Client: My target is a DUF1844 domain-containing protein from Planctomycetota, possibly just one domain of it, and my binder is a nanobody.

Target: MPATIQAPLDMVESIAAMRLPPKADGYLQNLMDRNNEGDLTEQEREELEALVEISETIALLRSQALDLLGRRP

Starting design: QVQLQESGGGLVQAGGSLRLSCAASGRTSSLISMGWFRQAPGKEREFVAAILLFSGRTNYADSVKGRFTISRDNAKNTVYLQMNSLKPEDTAVYYCAAGKGILLPGSADYWGQGTQVTVSS

Predicted structure:
Amino acid sequence: MPATIQAPLDMVESIAAMRLPPKADGYLQNLMDRNNEGDLTEQEREELEALVEISETIALLRSQALDLLGRRP
Amino acid sequence: QVQLQESGGGLVQAGGSLRLSCAASGRTSSLISMGWFRQAPGKEREFVAAILLFSGRTNYADSVKGRFTISRDNAKNTVYLQMNSLKPEDTAVYYCAAGKGILLPGSADYWGQGTQVTVSS
Repeated sequence: MPATIQAPLDMVESIAAMRLPPKADGYLQNLMDRNNEGDLTEQEREELEALVEISETIALLRSQALDLLGRRP
Repeated sequence: QVQLQESGGGLVQAGGSLRLSCAASGRTSSLISMGWFRQAPGKEREFVAAILLFSGRTNYADSVKGRFTISRDNAKNTVYLQMNSLKPEDTAVYYCAAGKGILLPGSADYWGQGTQVTVSS
């Protein structure tokens, strides 16, 4: 059986509300749009890769928290 | 160990629409992105559209913005490309692509075999 723990409801709610900060979210989208045209410096490509990883991790965690709360994402 | 299978290609008149599908199978749990590239005869393969599988964030090549829409069906490990207002310039072999990170121009971890789209005038 997989191990489980109990967690405070407000902690799970906080995870379900996680978002990238607005400026980071906007920067990520800008980088993605510019990536299409090869318009990124090597440093910007590294930043894009990192932001995508963070953004997708947050989205996965948020989805899992919503499932626990009975709310489908 | 991911297999990608495209479907939905064909012949269509200019101004028409097609919907491509790409189903992923195998070890899909590590995938972060799926998308589409295309290659016309005598040209290099070019990026068309991509979607990030958890957030649903999308991006498009400028040449298709407003006409093509990428979407996903989480339950079926499938992405779709709805192509509207098709032009003869859209004629190409369309390849599904997938990766463990963002799809960069000309680069992906996995590729499908391609499906032909031909837009006649």

How does the nanobody sit?

Consultant: Every structure and binding change here is a computational prediction, not an experimental observation. Numbering runs sequentially along each chain, without an antibody scheme.

The nanobody lies against a helical surface. In its CDR2, Leu52 rests on target Met32, Val52 and Glu56, while Phe54 and Ser55 hydrogen-bond to that glutamate. Binder Arg57 forms a salt bridge with target Asp25, and binder Asn59 hydrogen-bonds to target Asn36 and the Met32 backbone. From CDR3, Ile102 touches target Met32, Leu48 and Val52, and Leu104 leans on target Arg45. This design is the current lead, the one each mutant builds on and is compared with until another replaces it.

Client: What does arginine in place of binder Leu52 do?

Consultant: It is predicted to weaken binding greatly, and no reliable pose emerges. Although target Glu56 offers an opposite charge, the leucine also covers target Met32 and Val52, a greasy patch that probably suits a long, charged side chain poorly.

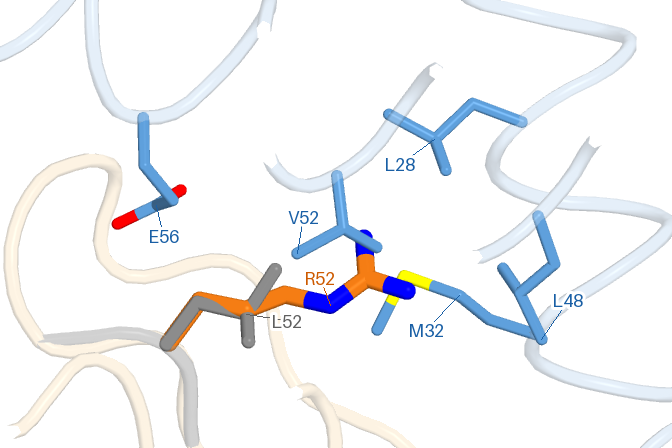
Arginine in place of binder Leu52, overlaid on the earlier pose near target Met32, Val52 and Glu56, with the old side chain gray, the new one orange and target residues blue. Each close-up shows one of several predicted models, with close polar atoms joined by dashes; the discussion ignores those that don't recur across predictions.

Client: How about aspartate in place of binder Asn59, with arginine in place of Ile102?

Consultant: The pair is computed to be highly unfavorable, leaving the placement uncertain. Aspartate lacks asparagine's ability to donate a hydrogen bond to the target backbone, and arginine brings charge to a hydrophobic spot. Either could be responsible.

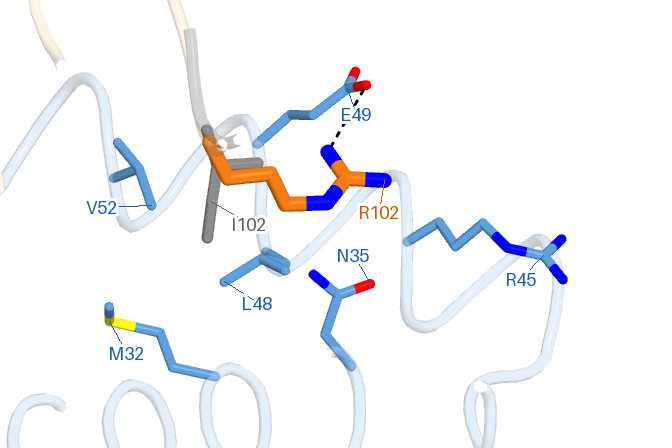
Arginine in place of binder Ile102, with target Met32, Leu48, Glu49 and Val52.

Client: And phenylalanine in place of Leu53, in CDR2?

Consultant: Predicted binding is essentially unchanged, so the current lead stays. Both side chains only graze target Glu56, and small gains and losses elsewhere appear to cancel.

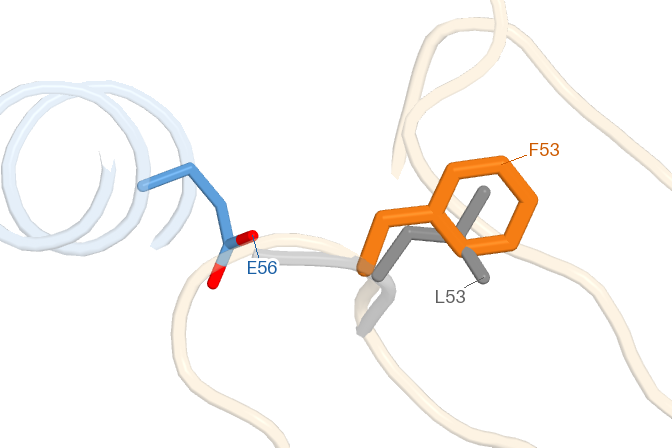
Phenylalanine in place of binder Leu53, beside target Glu56.

Client: What about aspartate in place of that same Leu53?

Consultant: This is predicted to impair binding. Contact with target Glu56 remains marginal, and the shifts elsewhere resemble those seen with phenylalanine, so they explain little. Repulsion between the aspartate and that glutamate is a plausible cause.

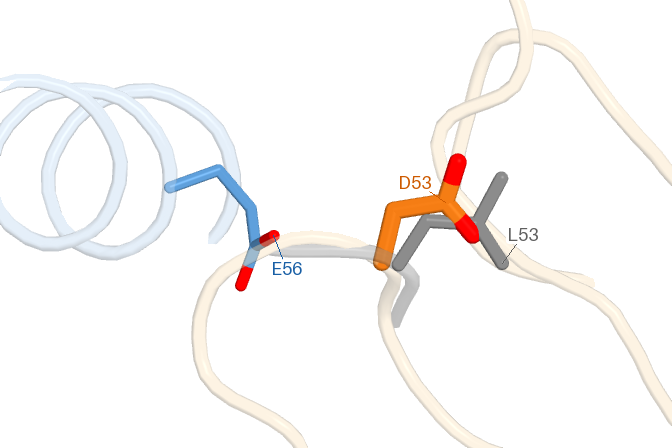
Aspartate in place of binder Leu53, beside target Glu56.

Client: Suppose CDR2 has leucine in place of Arg57 and proline in place of Thr58.

Consultant: Together they are predicted to impair binding severely, with no dependable pose. Besides pairing with target Asp25, the arginine lies across target Leu28, Gln29 and Met32 and hydrogen-bonds to Gln29. Leucine cannot supply those polar links. The threonine only brushes target Gln29, but proline might distort the backbone, so the blame cannot be divided.

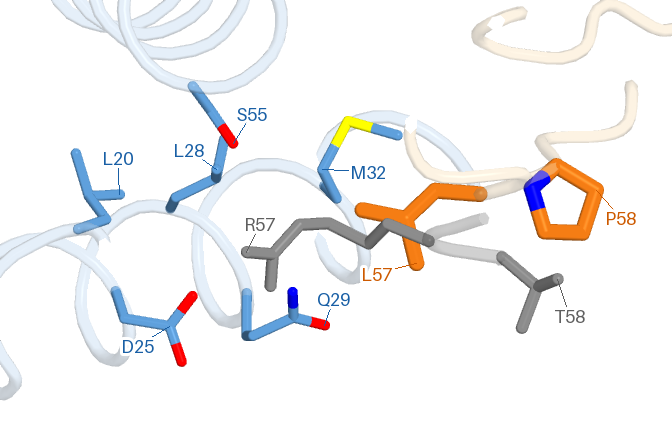
Leucine and proline in place of binder Arg57 and Thr58, near target Asp25, Leu28, Gln29 and Met32.

Client: Then isoleucine in place of Arg57, on its own?

Consultant: That substitution is computed to be very unfavorable, and the complex again lacks a trustworthy pose. A hydrophobic side chain alone apparently cannot replace arginine's combination of reach, charge and hydrogen bonding.

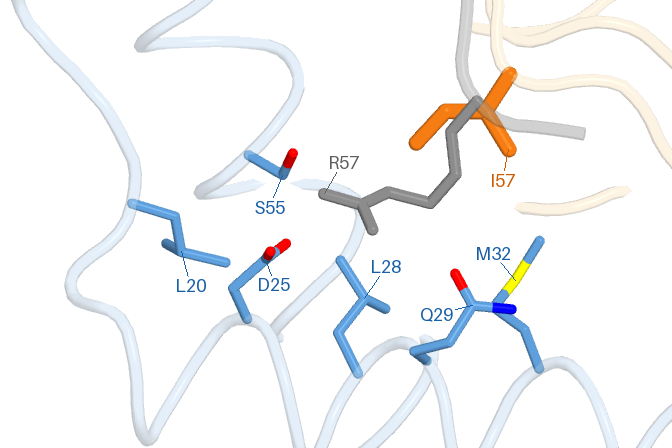
Isoleucine in place of binder Arg57, near target Asp25, Leu28, Gln29 and Met32.

Client: What happens with tyrosine in place of binder Phe54?

Consultant: The mutant is computed to be roughly neutral and is not kept. Either ring lies against target Glu56 and Leu60, and the backbone hydrogen bond to Glu56 persists. The added hydroxyl finds no evident partner.

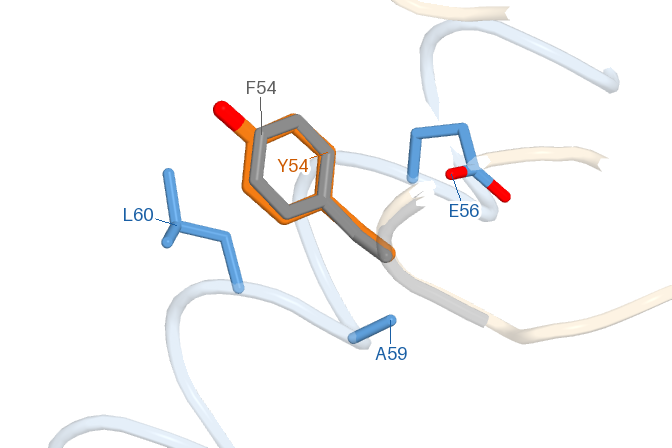
Tyrosine in place of binder Phe54, with target Glu56, Ala59 and Leu60.

Client: And proline in place of Ile102, in CDR3?

Consultant: Proline is predicted to improve binding, and this mutant becomes the current lead. It keeps contact with target Leu48 and Val52 while trading Met32 for Glu49, and binder Phe54 now reaches target Ala59. The compact, nonpolar ring may fit this patch more snugly while stiffening the loop.

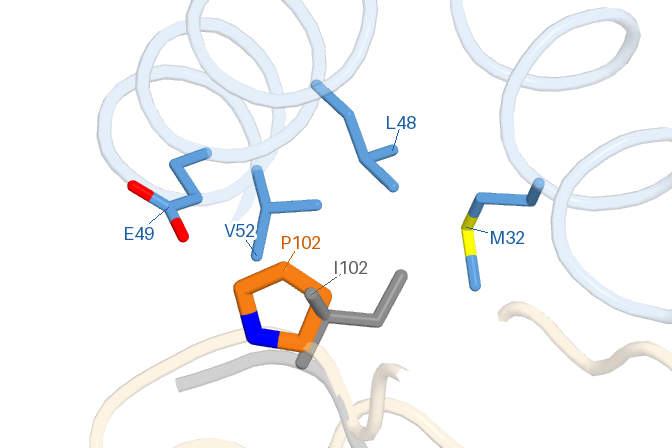
Proline in place of binder Ile102, among target Met32, Leu48, Glu49 and Val52.

Client: With that proline retained, what about glutamate in place of binder Arg57?

Consultant: The charge reversal is predicted to weaken binding. The nanobody adopts a different pose, in which the glutamate leaves the arginine's partners and sits against target Glu53, another negative charge. Losing the attraction to target Asp25 probably helps dislodge it.

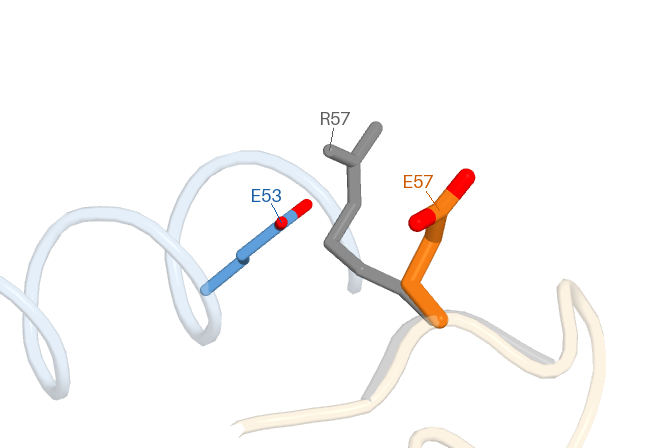
Glutamate in place of binder Arg57 near target Glu53, with the previous binder overlaid on the new pose.

Client: How does arginine in place of binder Pro102 fare?

Consultant: It is predicted to weaken binding sharply. The arginine touches the same target residues and even makes a salt bridge with Glu49, but binder Leu104 loses contact with target Arg45. I infer that the ion pair cannot repay the cost of bulk and charge against target Leu48 and Val52.

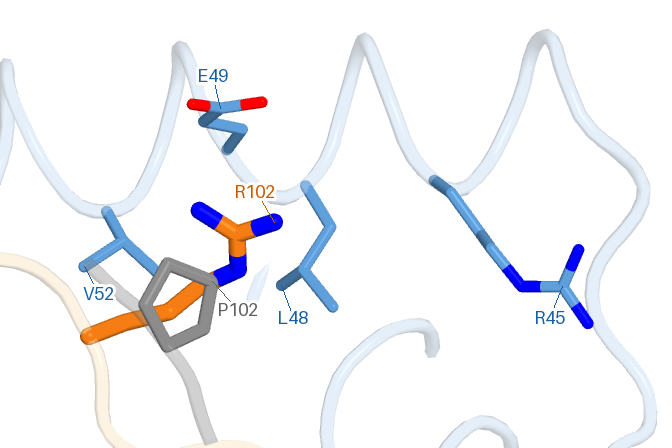
Arginine in place of binder Pro102, with target Arg45, Leu48, Glu49 and Val52.

Client: What of leucine in place of Asn59 in CDR2, plus arginine in place of Ser107 in CDR3?

Consultant: This combination is computed to be strongly unfavorable. Leucine touches target Met32 and Asn36 but gives up the hydrogen bond to the Met32 backbone. The arginine pairs with target Glu49, where serine had no lasting contact. Meanwhile, the backbones of binder Thr58 and Leu103 lose their hydrogen bonds to target Gln29 and Asn35, respectively. The polar network seems disturbed, though either substitution could be the cause.

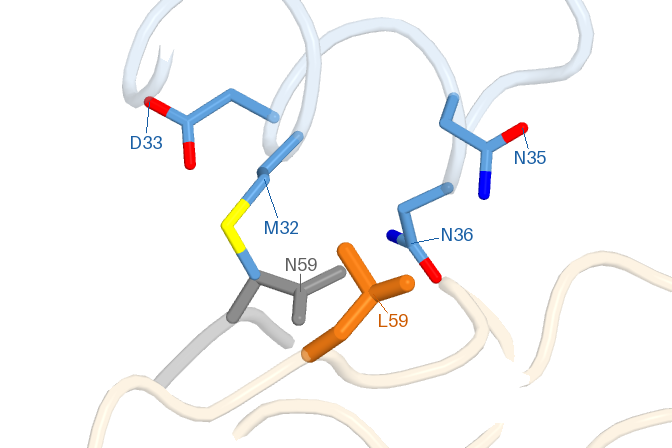
Leucine in place of binder Asn59, with target Met32, Asp33, Asn35 and Asn36.

Client: And asparagine in place of binder Phe54, with glutamine in place of Asn59?

Consultant: Predicted binding barely moves, and the current lead stands. The new asparagine still meets target Glu56, Ala59 and Leu60, and adds a hydrogen bond to the Glu56 backbone. Glutamine preserves the contacts with target Met32. Position 54 may not need a ring, although opposing effects could be cancelling.

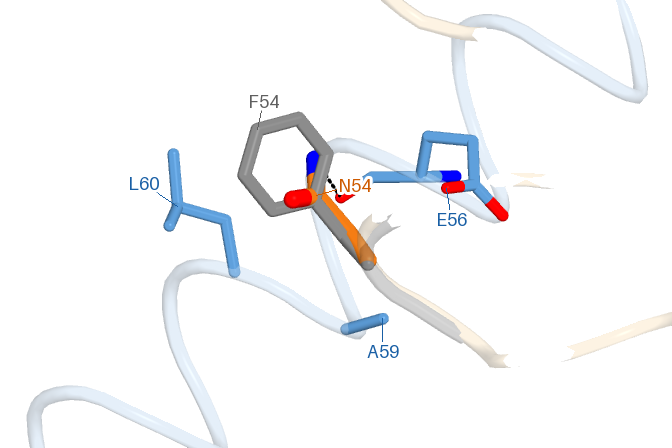
Asparagine in place of binder Phe54, with target Glu56, Ala59 and Leu60.

Client: What does asparagine in place of Leu103 do in CDR3?

Consultant: It is predicted to impair binding substantially. Leucine hydrogen-bonds to target Asn35 through its backbone, whereas asparagine uses its side chain. Binder Pro102 also slips off target Leu48, and binder Ile32 and Phe54 lose contact with target Glu56 and Ala59, respectively. Leucine may help hold the loop in a shape that seats the whole nanobody.

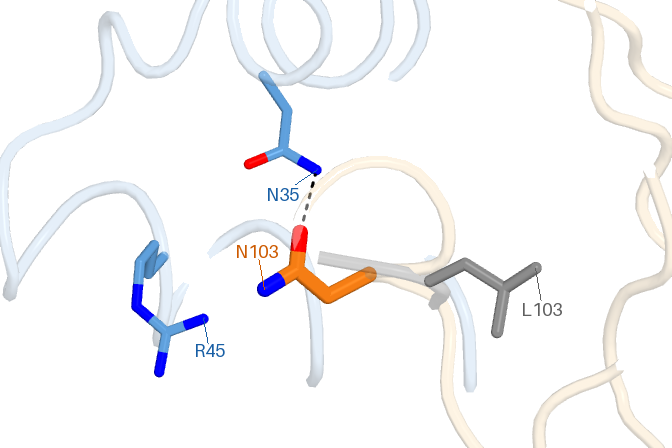
Asparagine in place of binder Leu103, near target Asn35 and Arg45.

Client: How about histidine in place of binder Phe54 and phenylalanine in place of Leu104?

Consultant: The pair is predicted to strengthen binding, and both substitutions pass into the current lead. Histidine preserves the contacts at position 54. Where leucine touched only target Arg45, phenylalanine also spreads over Asn35, Leu48 and Glu49. That broader packing is a plausible explanation, but neither substitution appears alone to confirm it.

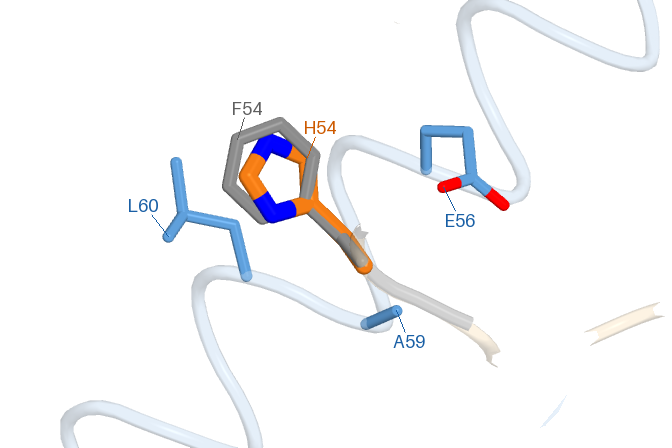
Histidine in place of binder Phe54, with target Glu56, Ala59 and Leu60.

Client: What about asparagine in place of binder Leu53 and proline in place of Leu103?

Consultant: Those substitutions are computed to be unfavorable together. Position 53 gains a backbone hydrogen bond to target Glu56, and proline keeps the one to target Asn35 while touching Met32. However, binder Phe104 comes away from target Leu48. A reshaped CDR3 might outweigh the gains, though the two effects cannot be separated.

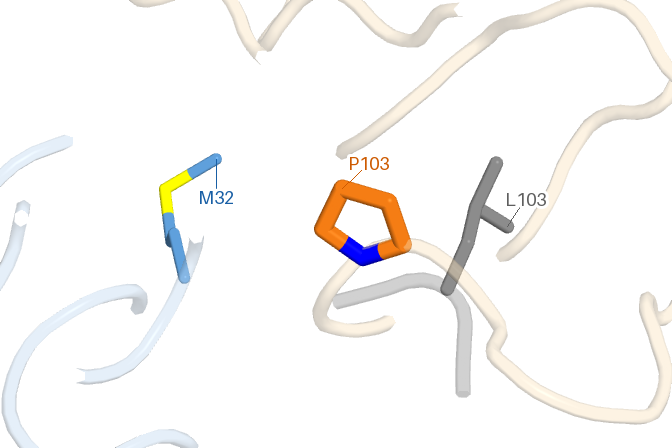
Proline in place of binder Leu103, beside target Met32.

Client: And threonine in place of binder Asn59?

Consultant: Threonine is predicted to improve binding and joins the current lead. It gives up the hydrogen bond to the target's Met32 backbone, but hydrogen-bonds to Asp33 and Asn36 and nestles against Met32 and Asn36. The backbone of binder Leu53 also bonds to target Glu56. A hydroxyl beside a methyl group seems well suited to this partly polar, partly greasy site.

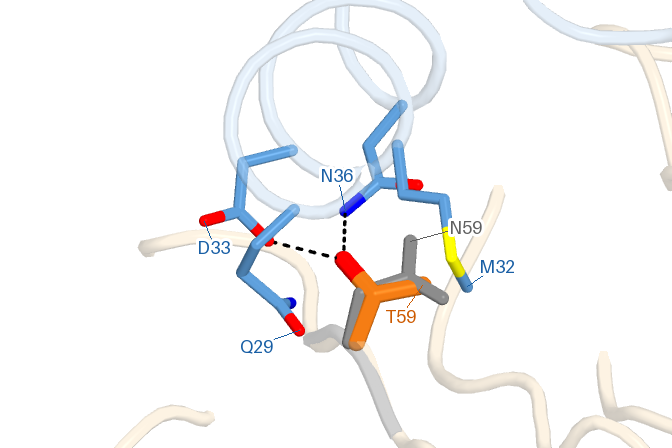
Threonine in place of binder Asn59, with target Gln29, Met32, Asp33 and Asn36.

Client: What happens with tryptophan in place of binder Leu52 and aspartate in place of Pro102?

Consultant: A steep loss is computed: the pair is predicted to weaken binding greatly, and no convincing pose forms. Tryptophan may crowd the space by target Met32 and Val52, while aspartate would face hydrophobic residues and the like charge of target Glu49. Either might suffice.

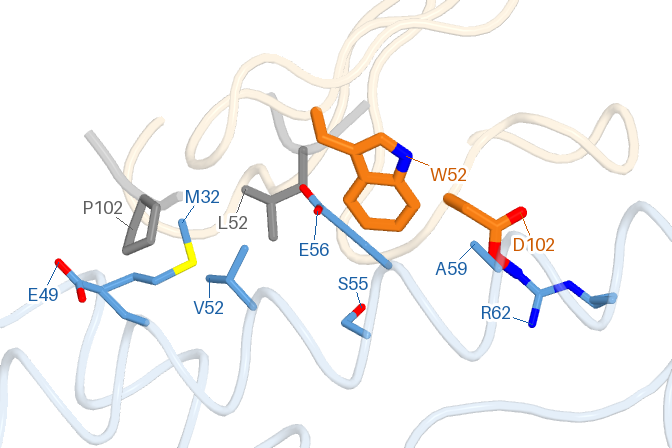
Tryptophan and aspartate in place of binder Leu52 and Pro102, near target Met32, Glu49, Val52 and Glu56.

Client: Which design comes out best overall?

Consultant: The current lead, carrying His54, Thr59, Pro102 and Phe104. It is predicted to bind far more strongly than the starting design, with a confidently modelled interface.

Final design: QVQLQESGGGLVQAGGSLRLSCAASGRTSSLISMGWFRQAPGKEREFVAAILLHSGRTTYADSVKGRFTISRDNAKNTVYLQMNSLKPEDTAVYYCAAGKGPLFPGSADYWGQGTQVTVSS

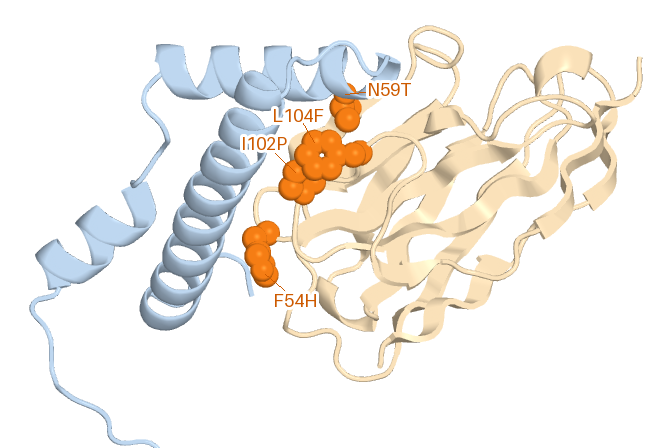
The whole final complex, with the target pale blue, the binder pale orange and side chains that differ from the start shown as orange spheres.

Client: So what does this target want from a binder?

Consultant: The predictions favor modestly sized nonpolar side chains over target Met32, Leu48 and Val52, supplied by binder Leu52 and Pro102, with Phe104 probably extending the coverage. Around that patch, they favor binder Arg57 reaching target Asp25 and Gln29, and binder Thr59 bonding to target Asp33 and Asn36. They also favor keeping binder Leu103, with its backbone bond to target Asn35, and the CDR2 hydrogen bonds to target Glu56. Binder position 54 appears tolerant of several side chains, and position 53 accepts leucine or phenylalanine.

The predictions argue against arginine at binder positions 52 or 102, aspartate at 53, asparagine at 103, and hydrophobic or acidic replacements for Arg57. Although this target face is rich in acidic residues, a new salt bridge is not enough: the predictions favor preserving the close fit over the hydrophobic patch and the hydrogen bonds around it.